Student: The target is the archaeal 50S ribosomal protein L18e: MKDSFATAVTEELQRAGRGKDAKFLGNISRLMSKPRKNLASVNLAKLDRITKKGEVVVVPGKLLGTGLLAHKLEIYSFGASKAAVEGVEKAGGSISPILELVKKHPKGTGVRIIK

The starting minibinder is: MSRREELLEEYERFYRIIERVYRREARRAGPEERRRLRYEKFRAASRLSRIFLPLIEEAQREEERQ

Computed backbone of the complex, before any changes:
């Protein structure tokens, strides 16, 4: 049930918002319920062709699962299909939301942007 | 504390909530359901990131103007 996880997240956000910051937390919970925007896309075949093992990559869009990624990458993206996430993990890499990049690579040194 | 730093801390707070929900649900889940839950966690965290990123960028621009 797709809505069971999303519902559980929403409930926990609302519970955390009681007593303080309730308005801000309520706004965030509402925004997380909205449909996703369409994003420009990059597939695994393109990533495999233009990257090397161990690179850190930013995809400012959605990663799609078409093709095969045959080497490990550390990826940060705005979104990804289920097949893309699986393909990245099967190659030994990782995929994270874009804001994790700010925490892990605050200066962006060595990070490639792939559109 | 700057507004940018406050926003990053709030993002981290929400991210930890998403992760706690994932861990709770994953404990009761078999392998196929865990794979689905990992993807759902990524989806929720990605939406969170897209909400916070423009707010953080705006705060950064205001700091640079000062």
């Amino acid at each position: 049930m797709k809505d069971s996880f999303a519902t559980a997240v929403t409930e926990e956000l609302q519970r955390a918002g009681r007593g303080k910051d309730a308005k801000f937390l309520g706004n965030i919970s509402r925004l997380m319920s909205k449909p996703r925007k369409n994003l420009a896309s990059v597939n695994l075949a393109k990533l495999d062709r233009i990257t090397k093992k161990g690179e850190v990559v930013v995809v400012p869009g959605k990663l799609l699962g078409t093709g095969l990624l045959a080497h490990k990458l550390e990826i940060y993206s705005f979104g990804a299909s289920k097949a893309a996430v699986e393909g990245v993990e099967k190659a030994g890499g990782s995929i994270s939301p874009i804001l994790e990049l700010v925490k892990k690579h605050p200066k962006g040194t060595g990070v490639r942007i792939i559109k | 504390m700057s507004r940018r730093e406050e926003l990053l801390e709030e993002y981290e707070r929400f991210y930890r909530i998403i992760e706690r929900v994932y861990r709770r649900e994953a404990r009761r889940a078999g392998p196929e359901e865990r794979r689905r839950l990992r993807y759902e966690k990524f989806r929720a965290a990605s939406r969170l990131s897209r909400i916070f990123l423009p707010l953080i960028e705006e705060a950064q621009r205001e700091e640079e103007r000062q």

The structures and binding effects discussed here, however plausible, are computed rather than measured.

The first candidate has Tyr15→Leu, Phe42→Ser and Ser46→Ala. Tyr15 touches the target's Glu100, Phe42 lies against its Gly79, Ala80, Val85, Ile95, Ser96 and Pro97, and Ser46 grazes Phe78, Gly79 and Pro97. Is the predicted effect on affinity positive, negative or null?

Tutor: Negative, with no reliable binding pose, so the starting design remains the parent. Serine probably cannot fill the largely nonpolar patch that Phe42 covers, though the substitutions are not separated.

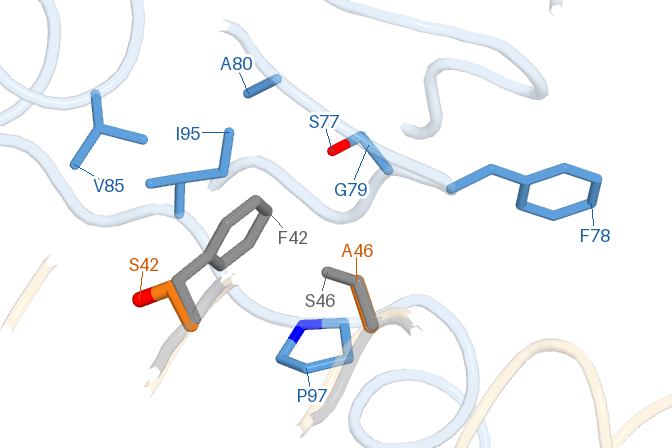
Phe42→Ser and Ser46→Ala overlaid on the parent's pose near the target's Phe78, Val85, Ile95 and Pro97, with old side chains gray, new ones orange and target residues blue. Throughout, dashed lines are the polar contacts of just the one model drawn; a bond that most other predictions lack is treated as absent in the text.

Student: Next come Glu10→Asp, Phe14→Ile, Arg36→Gln and Ser46→Ala. Glu10 touches the target's Phe24 near its like-charged Asp21, Phe14 meets its Leu13, Phe24, Leu25 and Ile28, and Arg36 brushes Ser4. Would binding suffer?

Tutor: No, predicted binding improves, and this becomes the parent. Asp10 keeps Phe24 without crowding Asp21, Ile14 gives up Phe24, Gln36 hydrogen-bonds to the target's Lys82, and Ala46 changes little. Reduced repulsion and the new bond may both help.

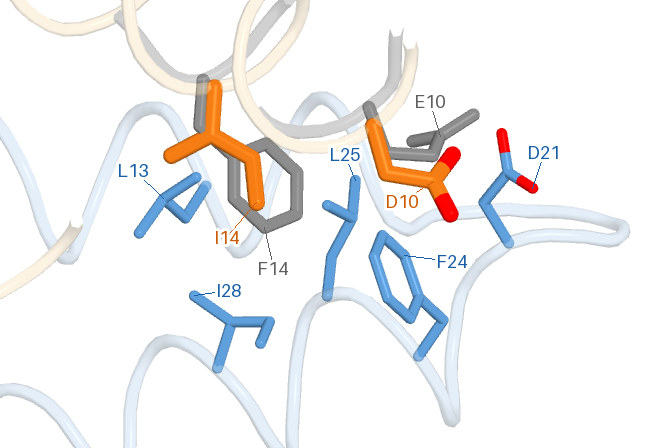
Phe14→Ile and Glu10→Asp beside the target's Leu13, Asp21, Phe24, Leu25 and Ile28.

Student: Consider Tyr15→Met, Val21→Leu and Arg50→Ala. Tyr15 now only skims the target's Pro97 and Glu100, Val21 contacts its Phe5, Ala8, Val9 and Glu12, and Arg50 meets its Arg36, Leu39 and Phe78. Is affinity likely to rise or fall?

Tutor: It is predicted to rise, and all three carry forward. Met15 has no lasting contact, Leu21 keeps valine's partners, and Ala50 touches only Phe78. The binder's Glu32 gains a salt bridge to the target's Lys82. Removing a positive charge beside the target's Arg36 plausibly helps, but no substitution can be credited alone.

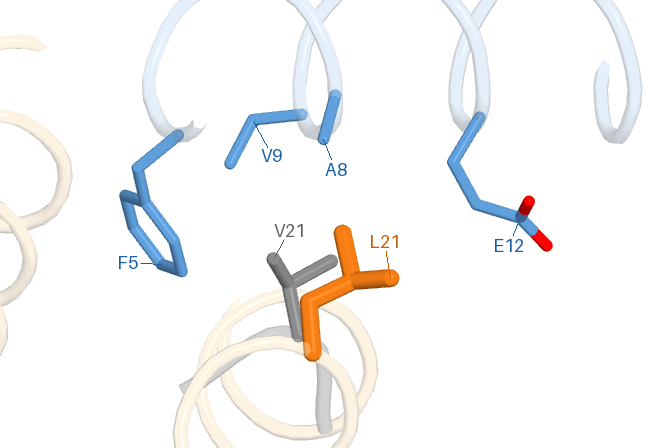
Val21→Leu against the target's Phe5, Ala8, Val9 and Glu12.

Student: Tyr39 rests on the target's Ser81, Lys82 and Val85 and hydrogen-bonds to the backbone of Ala80 and Lys82. Does Tyr39→Asp make a stronger or weaker binder?

Tutor: Much weaker in the prediction, which finds no convincing pose, so the parent stays. Aspartate might seem to suit Lys82, but it probably lacks the ring's reach and packing surface.

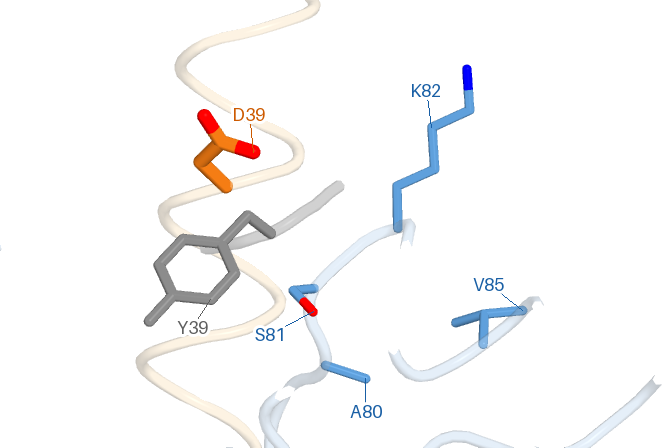
Tyr39→Asp near the target's Ala80, Ser81, Lys82 and Val85.

Student: Ala45 sits against the target's Pro97. How would you rate Ala45→Glu?

Tutor: Positive for predicted affinity, making a new parent. Glu45 still touches Pro97. The binder's Met15 and Arg38 gain packing, while its Tyr39 and Ala50 lose some contacts. These shifts do not clearly explain the improvement.

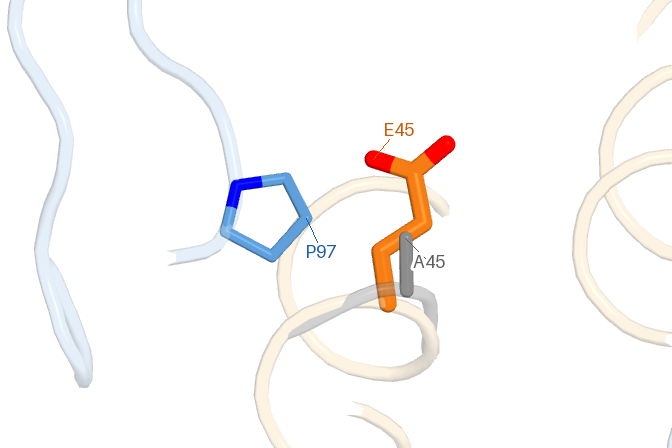
Ala45→Glu beside the target's Pro97.

Student: Take Ile14→Phe, Met15→Trp and Tyr39→Arg. Ile14 contacts the target's Leu13 and Leu25, Met15 its Glu100, and Tyr39 its Ser81 and Lys82. Would binding be harmed?

Tutor: Yes, severely: the modelled complex becomes uncertain, and the parent is kept. Phe14 was tolerated at the start, so I suspect bulky Trp15 or Arg39, which replaces the ring with a positive charge near Lys82.

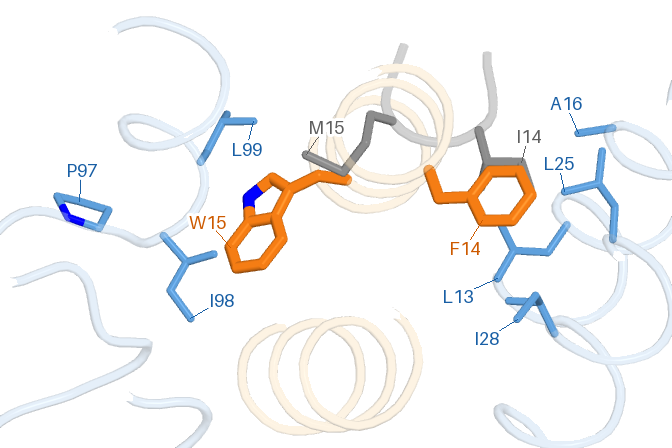
Ile14→Phe and Met15→Trp among the target's Leu13, Leu25, Ile28, Pro97 and Leu99.

Student: Now Leu7→Gln, Tyr11→Pro, Ile17→Met and Lys41→Phe. Leu7 has no regular partner. Tyr11 touches the target's Leu99 and hydrogen-bonds to Glu100, Ile17 meets the target's Glu12, and Lys41 its Phe5. Does this candidate gain or lose affinity?

Tutor: It is expected to lose a great deal, with no dependable pose, and is dropped. Proline removes tyrosine's ring and hydroxyl and tends to break helices, making it the likeliest cause, though the others may contribute.

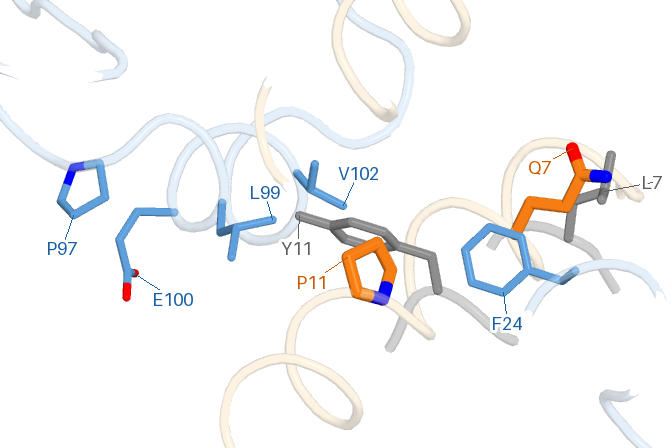
Tyr11→Pro and Leu7→Gln near the target's Phe24, Leu99 and Glu100.

Student: Ile51 lies against the target's Leu31 and Met32. Would you call Ile51→Ala stronger or weaker?

Tutor: Stronger, as modelled, and it becomes the parent. Ala51 keeps only Leu31, and the binder's Arg47 stops pressing on the target's like-charged Arg36. A smaller side chain may let the helix settle more comfortably, although the binder's Arg13 loses its salt bridge to the target's Asp21.

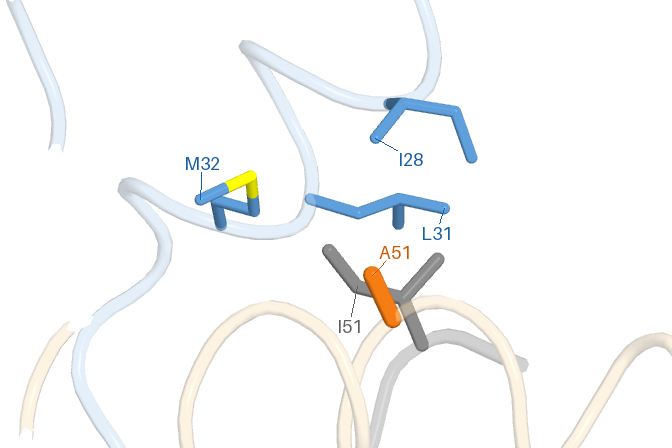
Ile51→Ala beside the target's Ile28, Leu31 and Met32.

Student: Rate Leu21→Val, Tyr39→Lys and Glu45→Ala together. Leu21 touches the target's Ala8, Val9 and Glu12, Tyr39 its Ser81 and Lys82, and Glu45 its Pro97.

Tutor: Strongly negative in the prediction, with no trustworthy placement, so the parent stands. Val21 and Ala45 both occur in earlier designs that dock, which points toward losing Tyr39, although undoing earlier substitutions may add to the cost.

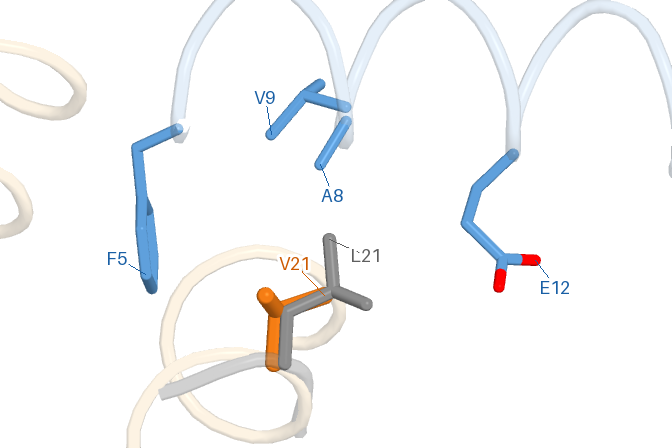
Leu21→Val overlaid on the parent's pose by the target's Phe5, Ala8, Val9 and Glu12.

Student: Arg24 no longer has a steady partner on the target. Would Arg24→Lys hurt binding?

Tutor: No, predicted binding holds steady, and the parent is unchanged. Lys24 keeps the charge and is equally unengaged, so little difference is expected.

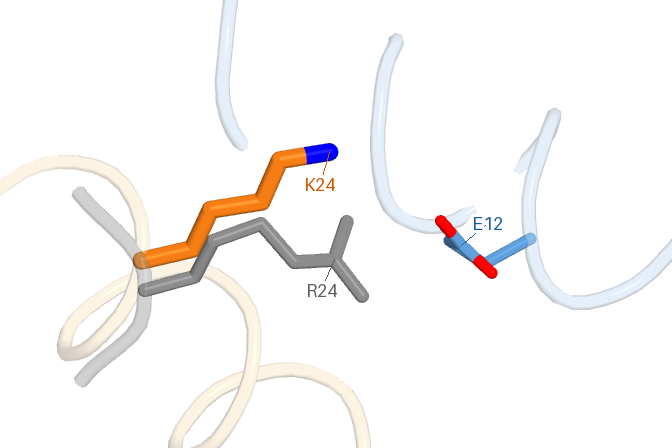
Arg24→Lys near the target's Glu12.

Student: Assess Arg35→Ala, Arg38→Glu, Glu40→Gln and Leu55→Gly. Arg35 grazes the target's Lys82 and Glu86. Arg38 forms a salt bridge with its Glu89 and a hydrogen bond to the Ile95 backbone. Glu40 touches its Phe5, and Leu55 brushes its Ile28.

Tutor: A large loss of affinity is predicted, without a credible pose, and none is kept. Glu38 would turn attraction to Glu89 into repulsion, and glycine may loosen the helix, but their shares are unknown.

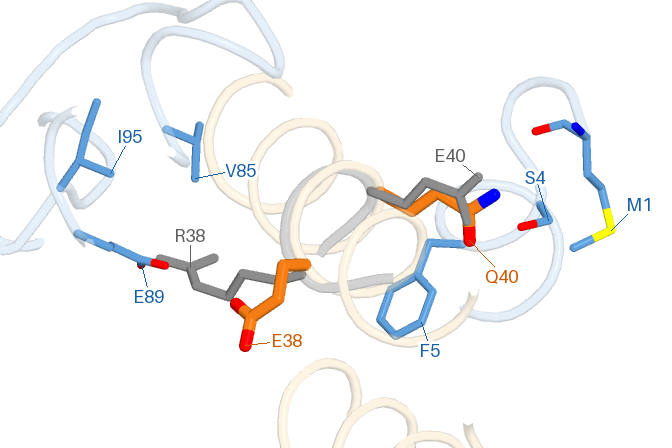
Glu40→Gln and Arg38→Glu overlaid on the parent's pose near the target's Phe5, Val85, Glu89 and Ile95.

Student: Glu25 makes no consistent contact. Is Glu25→Leu a stronger or weaker binder?

Tutor: Neither; it is computed to be comparable, so the parent remains. Leu25 reaches the target's Phe5, while the binder's Leu21 loses the target's Glu12. The changes may cancel.

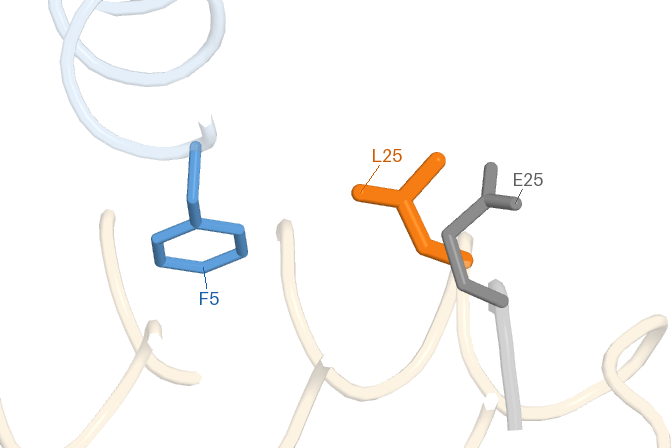
Glu25→Leu beside the target's Phe5.

Student: Phe52 nestles against the target's Phe24 and Ile28. Is Phe52→Glu positive, negative or null?

Tutor: Negative for predicted affinity, and it is not adopted. Glu52 keeps Phe24 but loses Ile28. A carboxylate probably suits this greasy surface poorly, and a new salt bridge from the binder's Arg20 to the target's Glu12 does not compensate.

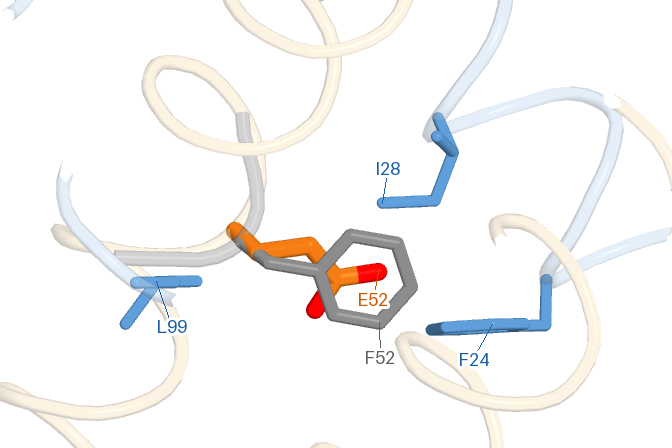
Phe52→Glu near the target's Phe24, Ile28 and Leu99.

Student: Consider Glu12→Ser, Arg23→Glu and Ala51→Val. The binder's Glu12 pairs with the target's Lys103 but lies near its Glu100. Arg23 has no stable contact, and Ala51 touches the target's Leu31. Would binding suffer?

Tutor: No, it is predicted to stay about level, and the parent is retained. Ser12 hydrogen-bonds to Lys103, Glu23 stays unengaged, and Val51 adds Met32. Serine sheds both an attraction and a repulsion, which may balance.

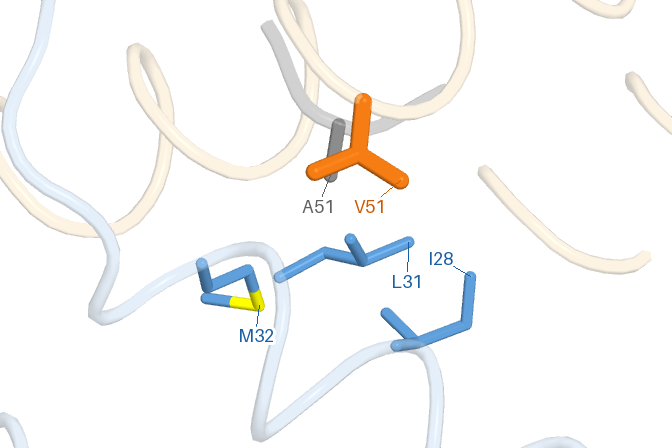
Ala51→Val against the target's Ile28, Leu31 and Met32.

Student: Arg13 now lacks a persistent target contact. Would Arg13→Lys gain or lose affinity?

Tutor: Likely neither in the prediction, so the parent stays. Lys13 finds no partner either, and presumably preserving the charge disturbs little.

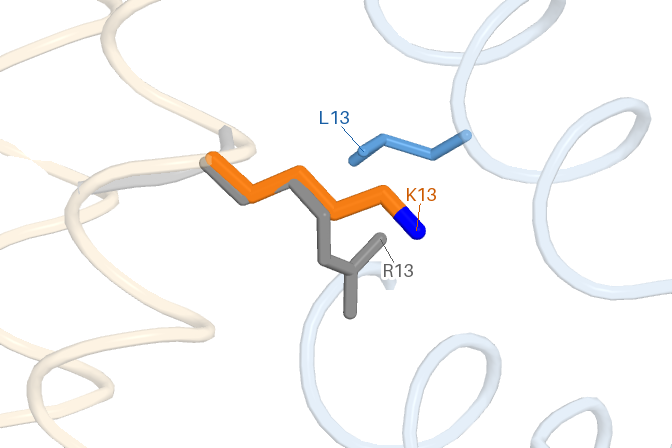
Arg13→Lys near the target's Leu13.

Student: Leu55 only brushes the target's Ile28. Is Leu55→Met stronger or weaker?

Tutor: Predicted binding is comparable, and leucine stays. Met55 touches Ile28 just as lightly, suggesting that either nonpolar side chain serves at this edge.

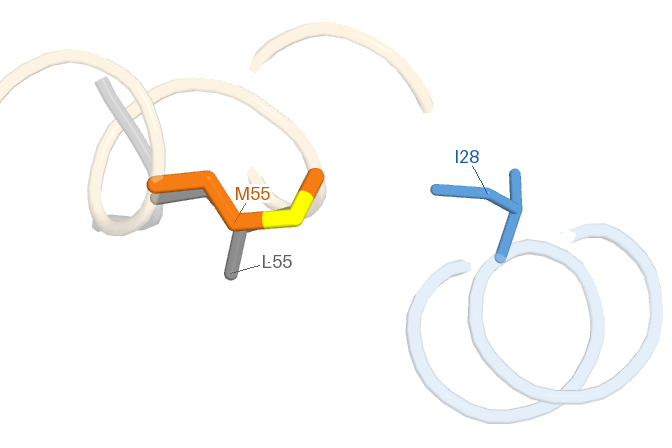
Leu55→Met beside the target's Ile28.

Student: Which design is best overall?

Tutor: The parent established by Ile51→Ala, which also carries Glu10→Asp, Phe14→Ile, Tyr15→Met, Val21→Leu, Arg36→Gln, Ala45→Glu, Ser46→Ala and Arg50→Ala. Its modelled interface is confident, and it is predicted to bind far better than the start.

Its sequence is: MSRREELLEDYERIMRIIERLYRREARRAGPEERRQLRYEKFRAEARLSAAFLPLIEEAQREEERQ

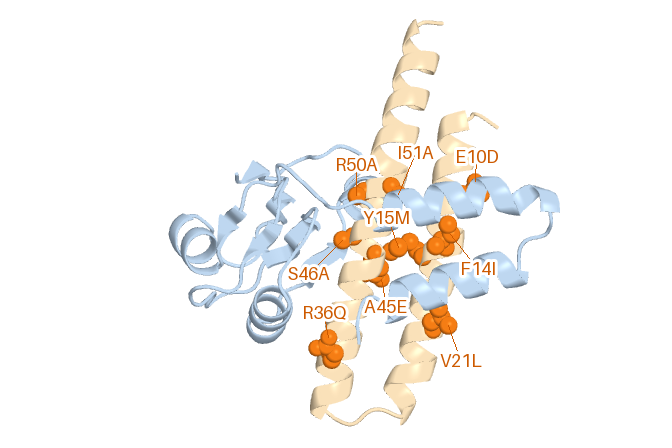
The final complex, with the target pale blue, the binder pale orange and side chains that differ from the start as orange spheres.

Student: What does this target want from a binder?

Tutor: The predictions favor aromatic anchors on the binder's second helix: Tyr39 against the target's Ser81 and Lys82, Phe52 against its Phe24 and Ile28, and probably Phe42 over its Val85, Ile95 and Pro97. Small Ala51 and acidic Glu45 each help individually.

With less direct evidence, they favor Tyr11 by the target's Leu99 and Glu100, and aliphatic side chains at binder positions 14 and 21 against its first helix. They also favor Arg38 facing the target's Glu89, and Gln36 and Glu32 facing its Lys82.

They disfavor charged replacements for Tyr39 or Phe52 and isoleucine's bulk at position 51. Positive charge near the target's Arg36, and proline or glycine within the helices, probably also belong among the things to avoid.